A binder for this site on the polymerase beta nucleotidyltransferase domain-containing protein from Campylobacterota faces two kinds of chemistry on one largely helical surface. A phenylalanine and two leucines form a nonpolar patch, and beside it runs a polar stretch in which acidic and basic side chains lie close together. The binder examined here is a nanobody (VHH).

Target sequence: MINKNIIIQELKNIKPLYEKEGIILVGLFGSYAQDKQHQFSDIDIAYKMDYKKFSQKYKDGFSKLLRIDAIKNELTDRFKTRVDLVPDENKKLFDRLLYV

Starting nanobody: EVQLVESGGGLVQPGGSLRLSCAASGRISKILISAWYRQAPGKGRELVAGIKLNGYIEYADSVKGRFTISRDNAKNTLYLQMNSLRPEDTAVYYCVALVRLPRTSPSDPRPTATYWGQGTLVTVSS

This is the structural model for those sequences.
């Protein structure tokens, strides 16, 4: 079972690739960040959207949602574990957030 | 595998109407998002209309009041009723769907996928 340290390192490695399109990987939270994960736990990743940059290619709300889901699937493939992508908002992630 | 097949395109005079259909086939648990996009010659692909599972609908400003998106969940079919057609509506129209796939096992990590149809041509010309 992969752990938070492996996840964080891999997120740091790929962070620049998503930043090019305007999706900023912020950090890991949830059960994996707290070492409480089990076999079927999701990897919970917080992200920010650079709205101006992301909108250069994905101009409407539907295309943005489709791209976010595609990124979720790319990360799921990479980690071989279901990934959940959550927009970062102040204070809603008061639990442990491990920054990337 | 999931496939989306568009139909209903054709040549129509300005002011006319067409109804596009997009039938989804294959193993699908649920359609989460579906939409019509179009691409006119020399332009990028743009949203025409989209609908979410919860019923939220969005139209491009250029088609509001003229086009109506709808779906038949029992048939996994998306529709676009296009009224008062104009020459600038000429484009290839594509349907797209974000679907939830049935899991093959509890450990299957990928429950969703996006599929595009091959497109149907709409030409509005006198």
């Amino acid at each position: 079972m992969i752990n938070k340290n492996i996840i964080i390192q891999e997120l740091k490695n790929i962070k620049p690739l998503y930043e090019k399109e305007g999706i900023i990987l912020v950090g890991l939270f949830g059960s994996y960040a707290q070492d409480k994960q089990h076999q079927f736990s999701d990897i919970d990743i917080a992200y920010k959207m650079d709205y101006k940059k992301f909108s250069q290619k994905y101009k409407d709300g539907f295309s943005k949602l489709l791209r976010i889901d595609a990124i979720k699937n790319e990360l799921t493939d990479r980690f071989k574990t279901r990934v959940d992508l959550v927009p970062d908002e102040n204070k809603k992630l008061f639990d442990r957030l491990l920054y990337v | 595998e999931v496939q989306l097949v568009e139909s209903g395109g054709g040549l129509v005079q300005p002011g006319g109407s067409l109804r596009l259909s997009c039938a989804a086939s294959g193993r699908i648990s649920k359609i989460l998002i579906s939409a019509w996009y179009r691409q006119a010659p020399g332009k990028g692909r743009e949203l025409v209309a989209g609908i979410k599972l919860n019923g939220y609908i969005e139209y491009a400003d250029s088609v509001k009041g003229r086009f109506t998106i709808s779906r038949d969940n029992a048939k996994n079919t998306l529709y676009l009723q296009m009224n008062s057609l104009r020459p600038e509506d000429t484009a290839v129209y594509y349907c797209v769907a974000l679907v939830r796939l049935p899991r093959t096992s509890p450990s299957d990590p990928r429950p969703t996928a996006t599929y595009w149809g091959q497109g149907t041509l709409v030409t509005v010309s006198s």

Residues are numbered sequentially along each chain, not by an antibody scheme. All structures and effects described here come from comparing computed predictions, and none is measured.

In the starting model, binder residues I33, L47, K52, Y56 and E58 gather around target F62. Binder I33 also touches target L65, binder V96 meets target L66, and framework Y37 hydrogen-bonds to target D60 and the backbone of S63. The CDR3 loop follows the polar stretch, where its R110 forms a salt bridge with target D77, while its R100 and R103 lie near the like-charged target R82.

The first design, T112K in CDR3, is predicted to bind far worse than the start. The original threonine hydrogen-bonds to target D69 and K72 and makes a backbone hydrogen bond with N73. With lysine, the nanobody cannot be placed reliably on the target, so there are no new contacts to interpret. A short hydroxyl side chain can both donate and accept hydrogen bonds, which plausibly suits a spot between opposite charges better than a long cation does.

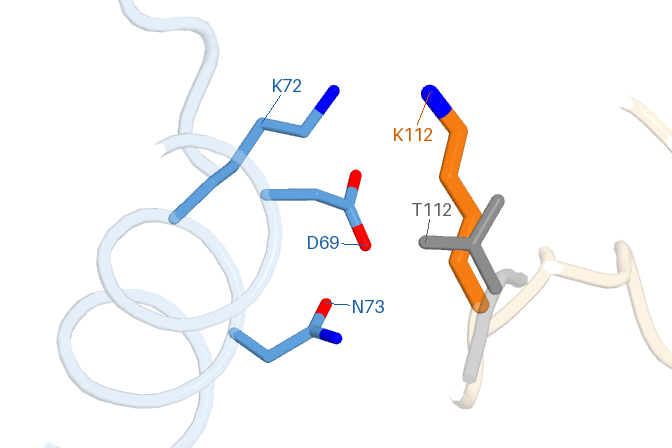
T112K is shown with target D69, K72 and N73, with the old side chain in gray, the new one in orange and the target residues in blue. Here and below, any dashes link polar atoms that lie close in one sampled model; some don't hold up in repeat predictions, and the text doesn't count them.

L98F, also made in CDR3 of the starting design, greatly reduces predicted binding. Binder L98 rests against target D69, at the border between the nonpolar and polar regions. The phenylalanine variant yields no trustworthy arrangement of the complex. Its rigid ring may be too large for the space, although no modelled contacts confirm this.

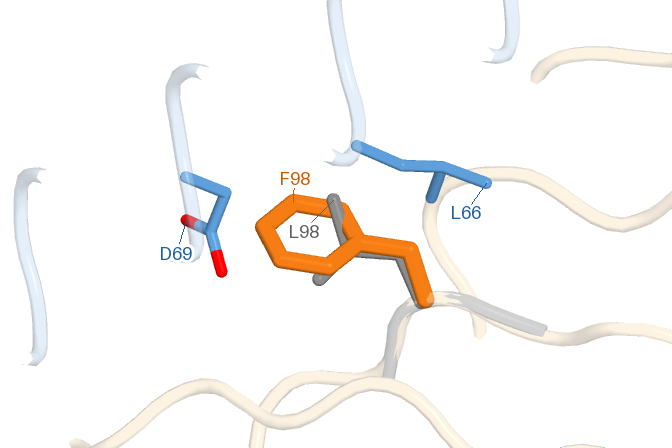
The L98F variant is laid onto the earlier design's pose, beside target L66 and D69.

With I33L in CDR1, predicted binding is improved. Isoleucine touches target F62 and L65, whereas leucine keeps both and also reaches L66. Binder T114 comes into contact with target L66 as well. The two side chains have the same size but branch at different carbons, so the gain probably reflects a closer fit to the nonpolar patch. This becomes the best design so far, and I33L is carried forward.

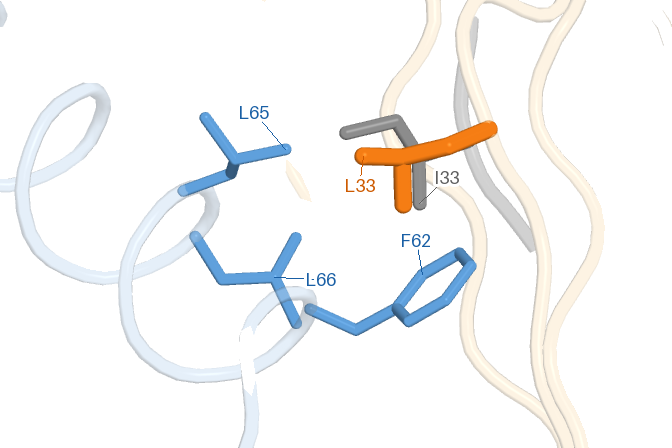
I33L is shown with target F62, L65 and L66.

Adding L98I to that design is predicted to weaken binding sharply. Isoleucine retains the contact with target D69 and adds one with L66, but its neighbors rearrange. Binder L33 loses target L66, and binder T112 loses its backbone hydrogen bond with target N73. Framework Y37 gives up its packing against target D60 for contact with L66 and a hydrogen bond to S63, while binder E58 comes near the like-charged target D60. Branching close to the backbone seems to gain a local contact at the expense of the wider fit.

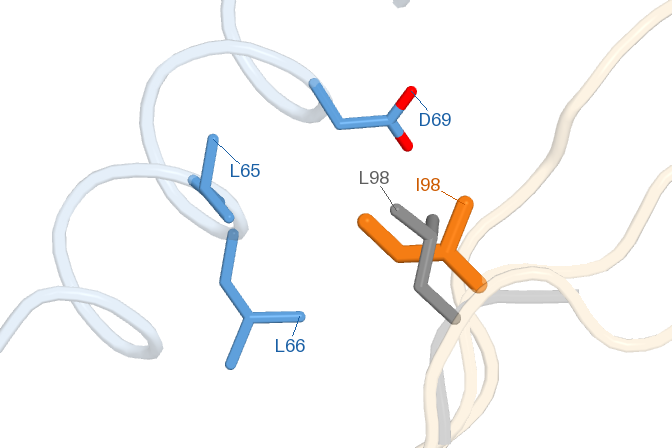
L98I is shown with target L65, L66 and D69.

P111D in CDR3, made on the I33L design, is predicted to strengthen binding. The proline has no consistent contact with the target. Aspartate forms salt bridges with target K72 and R82 and also lies against the R82 side chain, and nearby binder P109 settles against target T76, K80 and T81. A carboxylate is a natural partner for these two basic residues, particularly in a loop that is itself rich in arginine. I33L+P111D is now the best design so far.

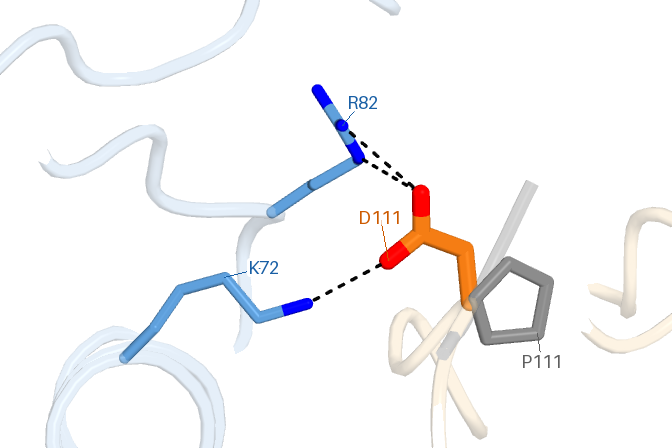
P111D is shown with target K72 and R82.

On this background, the T112N design is predicted to bind worse. Asparagine still hydrogen-bonds to target D69, but the bonds with K72 and N73 are gone. Elsewhere, binder P106 picks up target F40 and binder P109 leaves target K80. Polarity alone therefore appears insufficient at position 112, where the longer amide does not reproduce the bonding pattern of threonine.

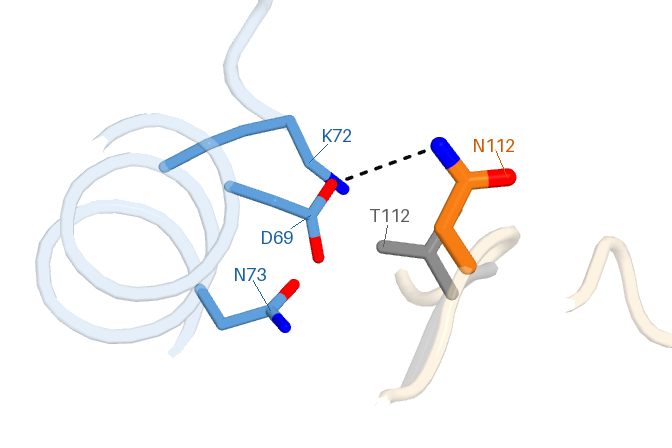
T112N is shown with target D69, K72 and N73.

T114W, further along CDR3, strongly reduces predicted binding relative to the best design so far. Threonine touches target L66. Tryptophan keeps that contact and extends to target A70, while binder K52 loses target L65. These small changes do not account for so large a drop, though the bulky indole may be hard to accommodate against the helix.

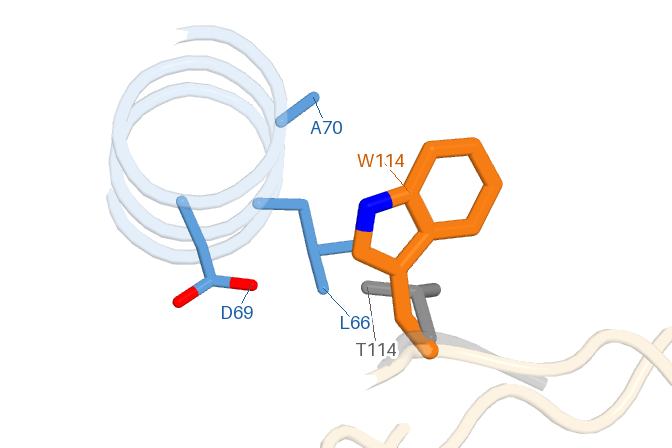
T114W is shown with target L66, D69 and A70.

The mutation D111A is predicted to weaken binding. Alanine still touches target R82 but cannot form the salt bridges with K72 and R82. Binder R103 again sits close to the positive charge of target R82, and binder P109 loses target K80. Since alanine also replaces the original proline, this comparison suggests that the benefit of P111D depends on the carboxylate and is not simply a result of freeing the backbone. The aspartate is retained.

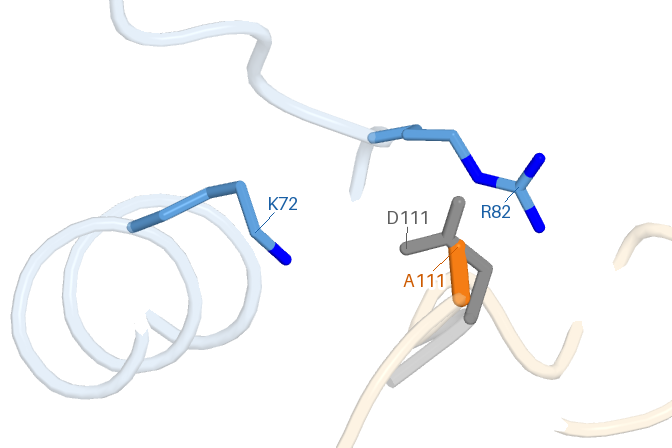
D111A is shown with target K72 and R82.

In CDR2, G50D gives a design predicted to bind worse than I33L+P111D. Glycine only grazes target F62. Aspartate presses against the ring, which now also contacts binder A35, Y37 and V96. In exchange, binder K52 loses target F62, binder L33 loses target L66, and binder Y37 loses its hydrogen bond to the backbone of target S63. The added side chain appears to change how the ring is seated, and placing a charge against a nonpolar surface may carry a further cost.

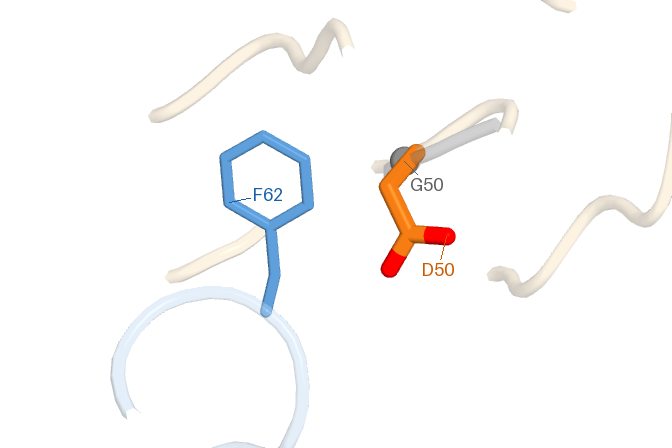
G50D is shown with target F62.

With G50V at the same position, predicted binding is greatly reduced. Valine likewise contacts target F62, as do binder A35, Y37 and V96. Binder L33 again loses target L66, and binder K52 loses both target F62 and L65. Because a nonpolar side chain fares even worse than aspartate, charge cannot be the common explanation. More likely, glycine leaves room that the target ring needs, and it stays in the design.

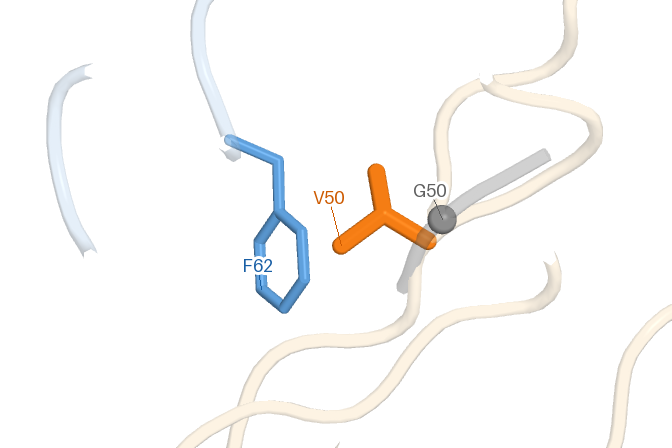
G50V is shown with target F62.

K52L, also in CDR2, leaves predicted binding essentially unchanged. Lysine lies against target F62 and L65, presumably through the hydrocarbon part of its side chain. Leucine keeps only the F62 contact, and binder P109 loses target K80. The positive charge at position 52 thus seems dispensable, but leucine offers no advantage and is not carried forward.

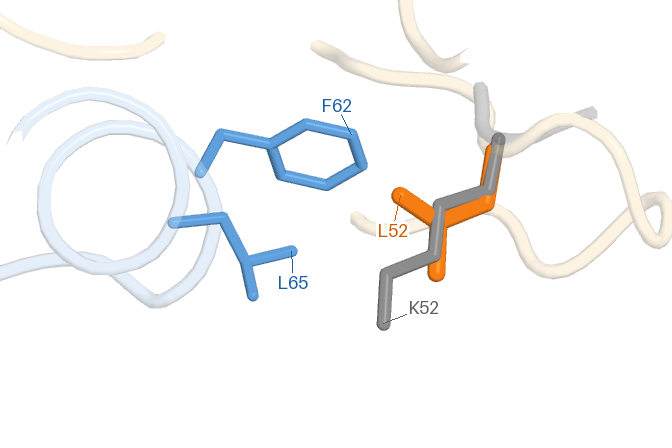
K52L is shown with target F62 and L65.

The P109E design is predicted to bind about as well as the best design so far. Proline at this CDR3 position touches target T76, K80 and T81, whereas glutamate touches only K80 and forms no salt bridge with it. Either the proline contacts contribute little, or a negative charge near this basic loop of the target offsets their loss. The proline is kept.

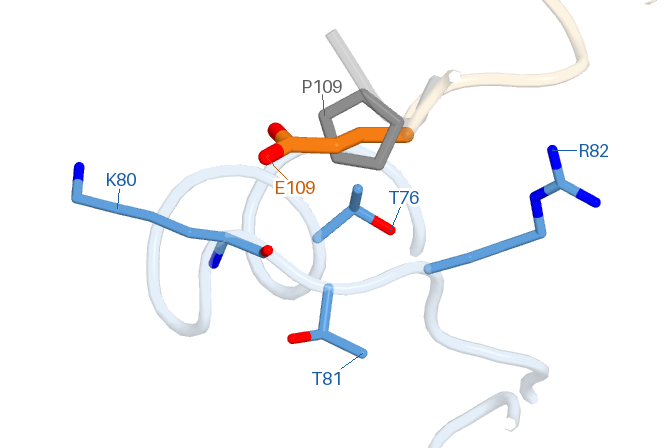
P109E is shown with target T76, K80, T81 and R82.

L98I, this time made on I33L+P111D, reduces predicted binding. As before, isoleucine touches target L66 in addition to D69, binder Y37 shifts its packing from target D60 to L66 and bonds to S63, and binder E58 approaches target D60. Here both L33 and T114 of the binder lose target L66. A similar rearrangement on two backgrounds supports the inference that isoleucine at position 98 disturbs how the rest of the binder meets the nonpolar patch.

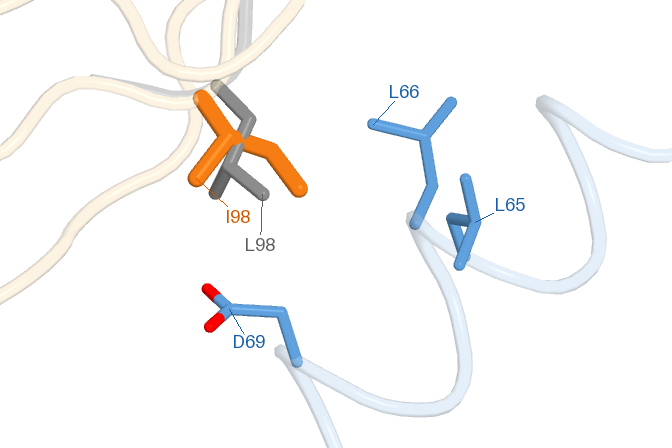
L98I on the I33L+P111D background is shown with target L65, L66 and D69.

Predicted binding is about the same after E58D in CDR2. Glutamate rests against target F62, and the shorter aspartate hardly reaches it. No other contact changes, which suggests that this part of the rim around the ring contributes little. The mutation is not adopted.

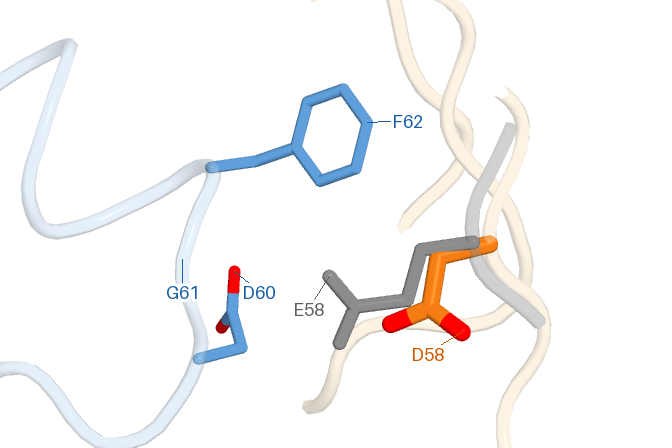
E58D is shown with target D60, G61 and F62.

T112K, now introduced into I33L+P111D, is predicted to weaken binding severely. On this background the lysine can be modelled, and it leans against target D69 with none of threonine's hydrogen bonds to D69, K72 or N73. Binder K52 also loses target L65, and binder P109 loses target K80. No salt bridge forms despite the neighboring acid, perhaps because lysine is too long for the position and target K72 repels it. Together with T112N, this points to the threonine's hydrogen bonds as the feature that matters.

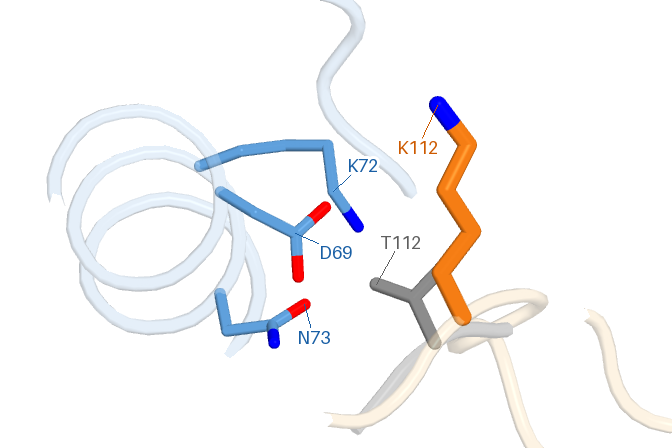
T112K on the I33L+P111D background is shown with target D69, K72 and N73.

E58N leaves predicted binding effectively unchanged. Like aspartate, asparagine makes only glancing contact with target F62, and binder K52 loses target L65. Removing the negative charge from the vicinity of target D60 brings no evident benefit. Within the range tried, neither length nor charge appears important at position 58, and glutamate remains.

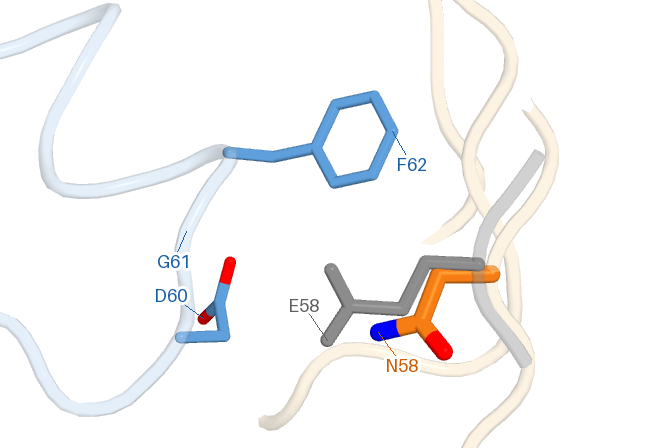
E58N is shown with target D60, G61 and F62.

The best design overall is I33L+P111D. It is predicted to bind far better than the starting nanobody, and its interface is modelled with confidence.

Final sequence: EVQLVESGGGLVQPGGSLRLSCAASGRISKILLSAWYRQAPGKGRELVAGIKLNGYIEYADSVKGRFTISRDNAKNTLYLQMNSLRPEDTAVYYCVALVRLPRTSPSDPRDTATYWGQGTLVTVSS

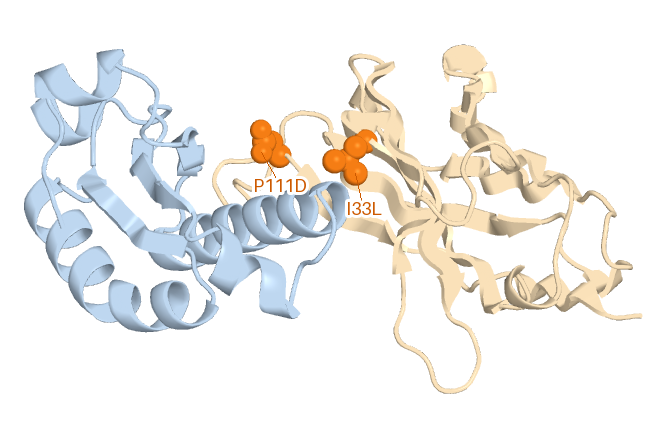
The whole final complex is shown with the target in pale blue, the binder in pale orange and the side chains changed by I33L+P111D as orange spheres.

For this target, the predictions favor a binder that fits the nonpolar patch closely without crowding it. Leucine at binder position 33 spans target F62, L65 and L66, glycine at 50 appears to leave room for the target's F62 ring, and leucine is preferred at 98, against target D69. Framework Y37 and L47 and CDR3 V96 also line this region, although their contributions are untested. Along the polar stretch, the predictions favor specific partners: aspartate at 111 for target K72 and R82, and threonine at 112 for hydrogen bonds with target D69, K72 and N73, alongside the unvaried salt bridge from binder R110 to target D77. Binder positions 52, 58 and 109 tolerate the substitutions tried. The changes to avoid, as modelled, are an added side chain at 50, an aromatic or beta-branched residue at 98, loss of the acid at 111, a longer polar or basic residue at 112 and a bulky ring at 114, even where the new side chain itself touches more of the target.